# Fitting a minibinder to a helical face of bacterioferritin

This site on bacterioferritin, an iron-storage protein, mixes greasy side chains with polar and charged ones along its helices and neighboring loops. A binder has to cover the hydrocarbon without burying a charge that lacks a partner.

Target sequence: MKGDPKVIDYLNQALTNELTAINQYWLHYRVLHHWGVRKLAEYERHESIDEMKHADTLSERVLFLDGLPNFQAIHKLKVGETVEEILKADLALEMEAIPLLKDAIAHCETVRDYVSREIFERILESEEEHVDFLETQFDMIERMGLQNYVQLQSEPAGED

Starting minibinder: GIQELIDELKRLAEDPDGSLEEAMQLVMKLLMLDWNGEMTPEQFEEVEDLMDKVLEKEMKRRKQ

The two are predicted to dock like this:
């Protein structure tokens, strides 16, 4: 099916953001796991997997619209050297992605590409939930202090 | 194939001058292949070990 070229461009820009997030969150998972901050590490692992789902959906839509998915472009990865730097880097990545998704949704409406619009809307919802989680973590750090927060996040992740 | 990507990642991870950006491009591709069910558990474990090597090298470089 021939898609709107600008919708295809938005899908590929979002794909670049998702591929970047896949790598960054997986790196942070490995770092946190190595430090023994395993509860937060497991959260990063789950977020990386969620971004893999988004990337798969975006690439399938590009192909459906007779576009070429771009798997070669990623943004510079921000690898945190502390728990706070990790949370800040992840929040920055999410906050950079949200305006693109909103612009893509608006454009899909004008060209009546409702299926692509729904894809962007579902991804936007997921990214907003991640932002809410990260902001909550900073609120917790402010309330209990960094060392207590790290101790809390170093408890065993629920395996069940 | 998948093993060719793993072998290239290994070369980058073992190279003291290996590019972090190139290594992470390969990691991204390998993670997506694992998500699609195209990697054996043994291949994925090797990718995780190589990722840890890439990360350890980068963290040492930043502490200089």
């Amino acid at each position: 099916m021939k898609g709107d070229p600008k919708v295809i461009d938005y899908l590929n820009q979002a794909l670049t953001n998702e591929l970047t997030a896949i790598n960054q969150y997986w790196l942070h998972y490995r770092v946190l796991h190595h430090w023994g901050v395993r509860k937060l590490a497991e959260y990063e692992r789950h977020e990386s997997i969620d971004e893999m789902k988004h990337a798969d959906t975006l690439s399938e839509r590009v192909l459906f619209l007779d576009g070429l998915p771009n798997f070669q472009a990623i943004h510079k990865l921000k690898v945190g050297e502390t728990v706070e730097e990790i949370l800040k880097a992840d929040l920055a990545l999410e906050m950079e992605a949200i305006p693109l998704l909103k612009d893509a949704i608006a454009h899909c409406e004008t060209v009546r590409d409702y299926v692509s619009r729904e894809i962007f809307e579902r991804i936007l919802e997921s990214e907003e939930e991640h932002v809410d989680f990260l902001e909550t973590q900073f609120d917790m750090i402010e309330r209990m202090g960094l060392q207590n927060y790290v101790q809390l996040q170093s408890e065993p992740a629920g395996e069940d | 194939g998948i093993q060719e990507l793993i072998d290239e990642l290994k070369r980058l991870a073992e190279d003291p001058d290996g590019s972090l950006e190139e290594a992470m491009q390969l990691v991204m591709k390998l993670l997506m292949l694992d998500w699609n069910g195209e990697m054996t558990p043994e291949q994925f474990e090797e990718v995780e070990d190589l990722m840890d090597k890439v990360l350890e090298k980068e963290m040492k470089r930043r502490k200089q």

The binder's second helix lies against target L19, I22, N23, W26 and M52, while its third reaches target W26, R30, V31 and E81. Each mutant is built on and compared with the baseline, the best design so far. All structures and outcomes here are model predictions, plausible but untested by experiment.

## V27->H

Carrying V27->H, the binder is predicted to bind more weakly than the baseline. Binder V27 only grazes target N23, and the mutant has no reliable pose. A bulky, polar ring may fit poorly here.

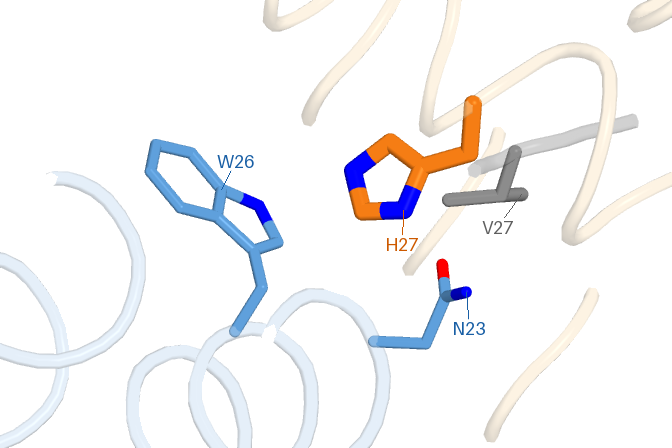
Binder V27->H near target N23 and W26, with the old side chain gray, the new one orange and target residues blue. Each close-up shows one of several predicted models, with close polar atoms joined by dashes; the text counts only contacts that most of the models share.

## M28->A and E48->V

Predicted affinity for this pair is about level with the baseline. Binder A28 keeps methionine's contact with target L19 and backbone hydrogen bond to N23. Binder V48 gives up the salt bridge to target R30, which seems dispensable here, though the substitutions could offset each other. Neither is kept.

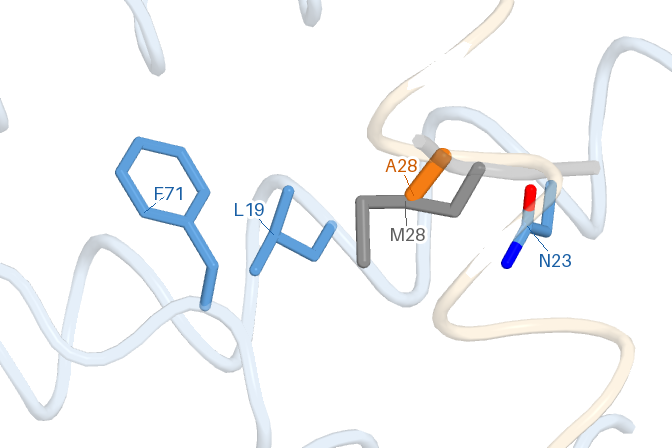
Binder M28->A with target L19, N23 and F71.

## R62->S

Against the baseline, R62->S loses on predicted affinity. Binder R62 forms a salt bridge with target E81 and a hydrogen bond to the V79 backbone. The mutant cannot be placed confidently, but serine lacks the reach and charge to do the same.

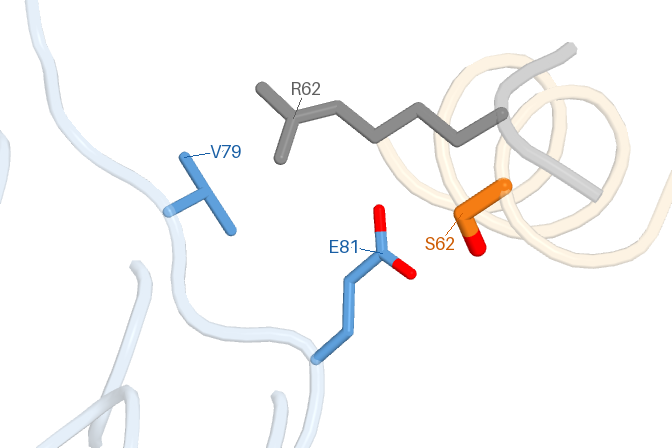
Binder R62->S, overlaid on the earlier pose, with target V79 and E81.

## K29->L and F44->N

Together, K29->L and F44->N lower predicted affinity and leave the pose uncertain. Binder K29 hardly meets target Q72, whereas binder F44 rests against target W26. Losing that aromatic contact is a plausible cause, though neither substitution is tested alone.

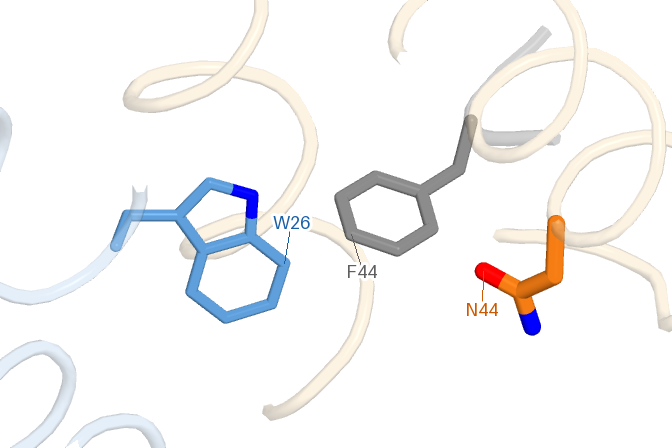
Binder F44->N beside target W26.

## M32->L and M51->A

This mutant's predicted binding comes out worse than the baseline's. Binder M32 lies against target M52, A55 and D56, and binder M51 against target W26 and L27. Both substitutions shorten a nonpolar side chain, but no dependable pose emerges to show which matters.

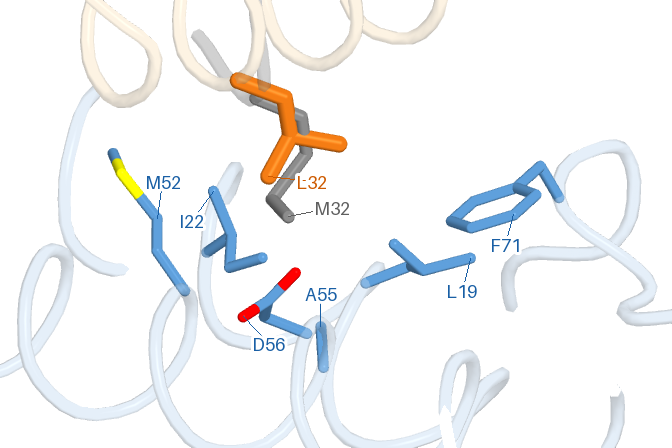
Binder M32->L with target M52, A55, D56 and F71.

## E48->W

With E48->W, the binder forms a weaker predicted interaction, and its placement is unresolved. Binder E48's salt bridge to target R30 cannot survive, but valine also lost it in a mutant that held level. Tryptophan's bulk is therefore the likelier problem.

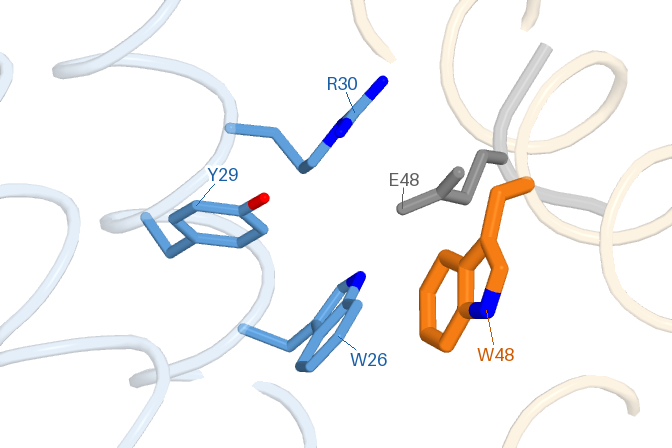
Binder E48->W with target W26, Y29 and R30.

## L31->P

The prediction for L31->P is a steep decline from the baseline. Binder L31 nestles among target I22, W26 and M52, and the mutant yields no trustworthy pose. Proline shortens the side chain and lacks the backbone NH a helix needs, so it probably disturbs both packing and fold.

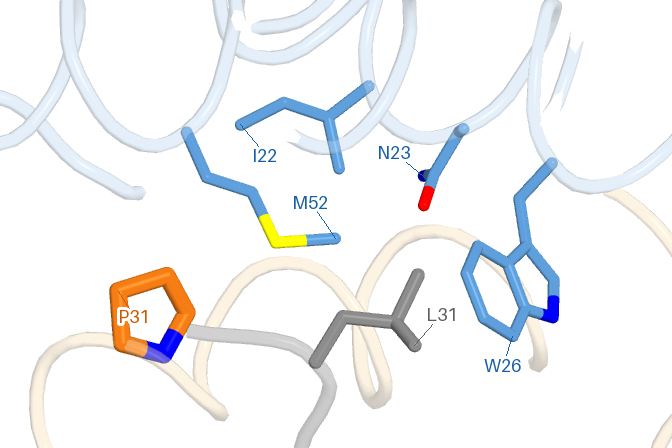
Binder L31->P, overlaid on the earlier pose, with target I22, W26 and M52.

## V27->S and L31->A

This variant falls behind the baseline on predicted affinity, with no convincing pose. Alanine suits a helix but probably cannot fill binder L31's space among target I22, W26 and M52. Serine at binder position 27, near target N23, may contribute too.

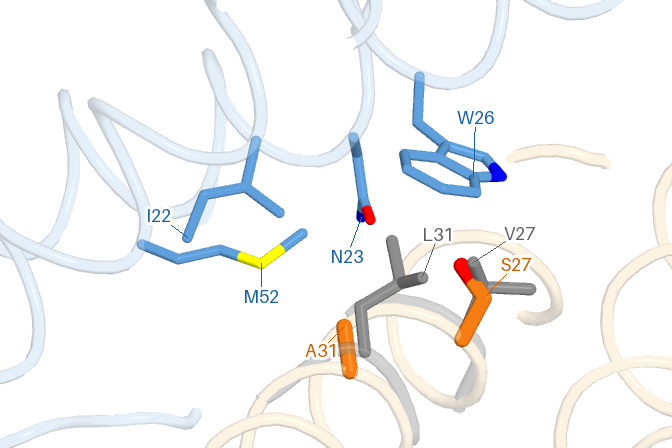
Binder L31->A and V27->S, overlaid on the earlier pose, with target I22, N23, W26 and M52.

## M28->L

M28->L raises predicted affinity by a large margin and sets a new baseline. Binder M28 touches target L19 and hydrogen-bonds to N23 through the backbone, while leucine packs against L19, I22 and N23 together. Its compact branch seems to match this hollow.

Elsewhere, binder L20 gains contact with target L27, binder V27 meets target W26, and binder E48 hydrogen-bonds to target Y29. Binder M32 and M51 release target A55 and L27, respectively.

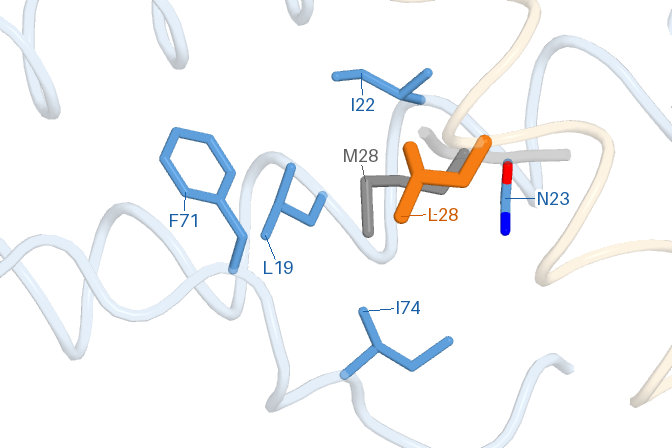
Binder M28->L with target L19, I22, N23 and F71.

## E48->D and L55->V

This pair scores far worse than the baseline on predicted binding. Binder D48 keeps the salt bridge to target R30 but loses glutamate's W26 packing and Y29 hydrogen bond. Binder V55 retains target R30 and V31 but trades L27 for H34. Each side chain is a carbon shorter, and either may lack reach.

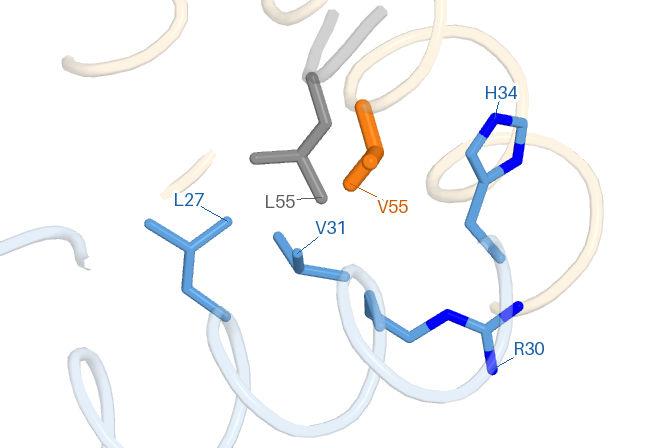
Binder L55->V with target L27, R30, V31 and H34.

## W35->F

Carrying W35->F, the binder is expected to bind more tightly, so this becomes the baseline. Tryptophan lies against target M52 and K53, and phenylalanine keeps both while adding D56. The smaller ring may settle better against methionine and the hydrocarbon parts of the charged side chains.

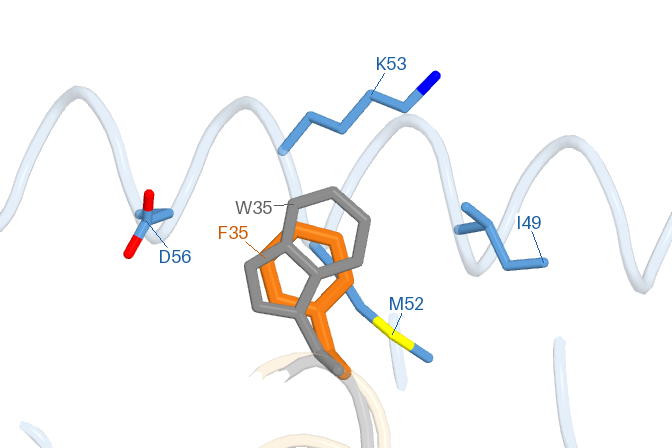
Binder W35->F with target I49, M52, K53 and D56.

## E48->N and R62->Y

Predicted affinity drops sharply with these substitutions. Binder N48 hydrogen-bonds to target W26 and touches R30, but loses the R30 salt bridge and Y29 hydrogen bond. Binder Y62 only brushes target E81, where arginine made a salt bridge. Removing both charge pairs probably costs, though their shares are unknown.

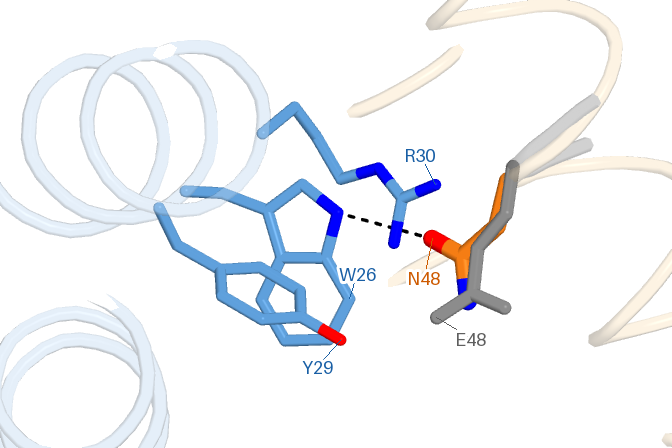
Binder E48->N with target W26, Y29 and R30.

## M24->I

Against the baseline, M24->I roughly ties on predicted affinity and is not kept. Isoleucine loses packing against target N23 but preserves the backbone hydrogen bond to it, along with the L27 and L77 contacts. Either nonpolar side chain appears adequate.

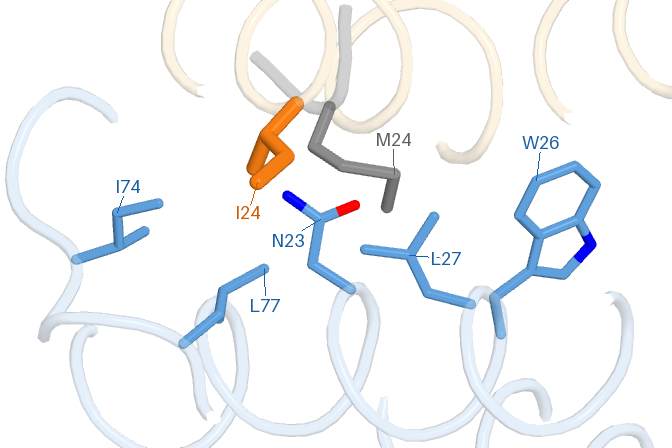
Binder M24->I with target N23, W26, L27 and L77.

## L20->Y and V47->I

Together, these lower predicted affinity substantially. Binder L20 sits against target L27, whereas tyrosine only skims L27 and V79. Binder I47 loses valine's faint touch on target W26. Binder M24 and L28 also stop packing against target N23, suggesting that the second helix sits less snugly.

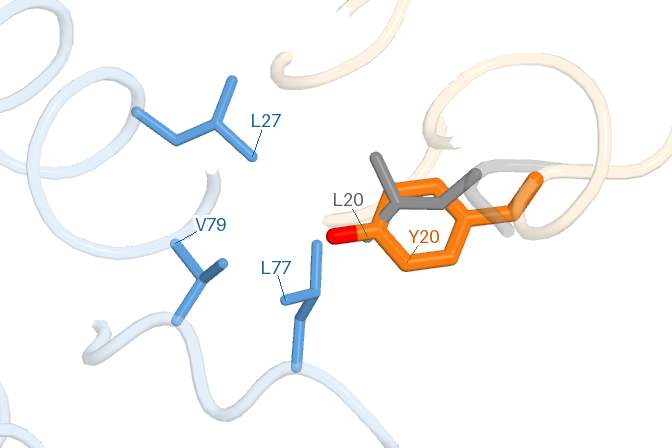
Binder L20->Y, with the old binder overlaid on the new pose, near target L27, L77 and V79.

## V47->L and L55->S

Modelled binding is worse than the baseline's for this pair. Binder L47 finds no lasting contact, though valine had little. Binder L55 covers target L27, R30 and V31, while serine scarcely reaches L27 and V31. Uncovering that largely greasy patch is the likelier cause.

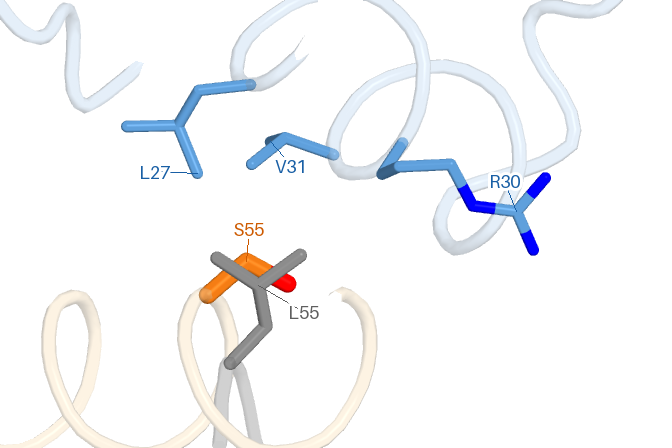
Binder L55->S with target L27, R30 and V31.

## M32->L and L55->I

With M32->L and L55->I, the predicted interaction is stronger, and both enter the baseline. Binder position 32 switches from target M52 to F71, an aromatic partner suited to leucine. Binder I55 keeps leucine's contacts with target L27, R30 and V31. Neither earns the credit alone. The earlier setback with M32->L may reflect M51->A or the different background.

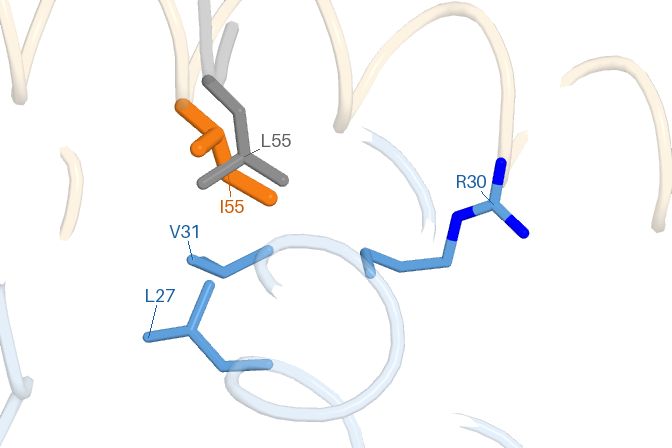
Binder L55->I with target L27, R30 and V31.

## L31->M

L31->M brings a decline in predicted affinity. Methionine keeps binder L31's contacts with target W26 and M52 and adds I22 and N23, so the contacts do not explain the loss. Immobilizing a more flexible side chain may cost more than it returns.

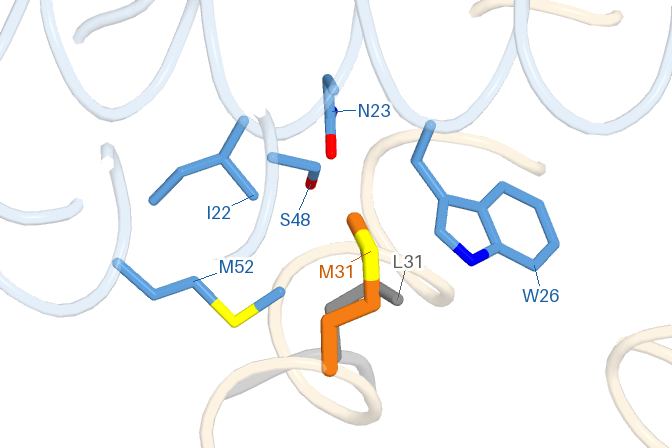
Binder L31->M with target I22, N23, W26 and M52.

## L28->F

Against the baseline, L28->F loses on predicted affinity. The ring keeps target L19 and N23 but exchanges I22 for I74, and binder M24 loses its backbone hydrogen bond to target N23. Phenylalanine may be too large to let the helix sit close.

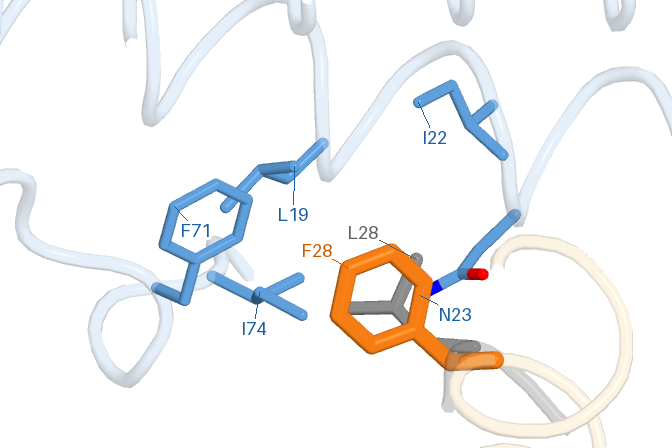
Binder L28->F with target L19, I22, N23 and I74.

## What the target wants

The best design carries M28->L, M32->L, W35->F and L55->I. It has a confidently modelled interface and is predicted to bind far better than the start.

Final minibinder: GIQELIDELKRLAEDPDGSLEEAMQLVLKLLLLDFNGEMTPEQFEEVEDLMDKVIEKEMKRRKQ

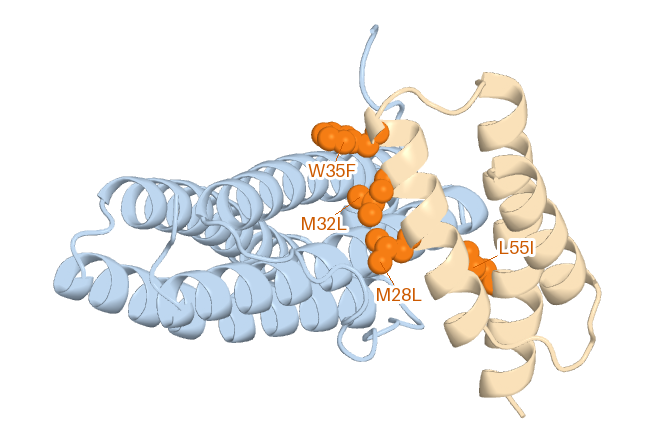
The final complex, with the target pale blue, the binder pale orange and side chains that differ from the start as orange spheres.

On the binder's second helix, the predictions favor nonpolar side chains of well-matched size. Leucine suits position 28, against target L19, I22 and N23, and position 31, against target W26 and M52. Phenylalanine suits position 35, over target M52, K53 and D56. Binder position 24 accepts methionine or isoleucine beside target L27 and L77.

Evidence from paired substitutions is less direct. It favors leucine at binder positions 20 and 32, facing target L27 and F71, and keeping binder F44 and M51 against target W26. Binder position 55 does best with isoleucine or leucine over target L27, R30 and V31.

For the charged surface, the predictions favor binder R62 opposite target E81, and binder E48, which reaches target W26, Y29 and R30. Binder D52 also pairs with target R30 but is never varied.

They weigh against proline or methionine at binder position 31, serine at 62, and bulky rings at 27, 28 or 48. Added contacts do not guarantee better predicted binding here, and the shape of each side chain appears to matter more.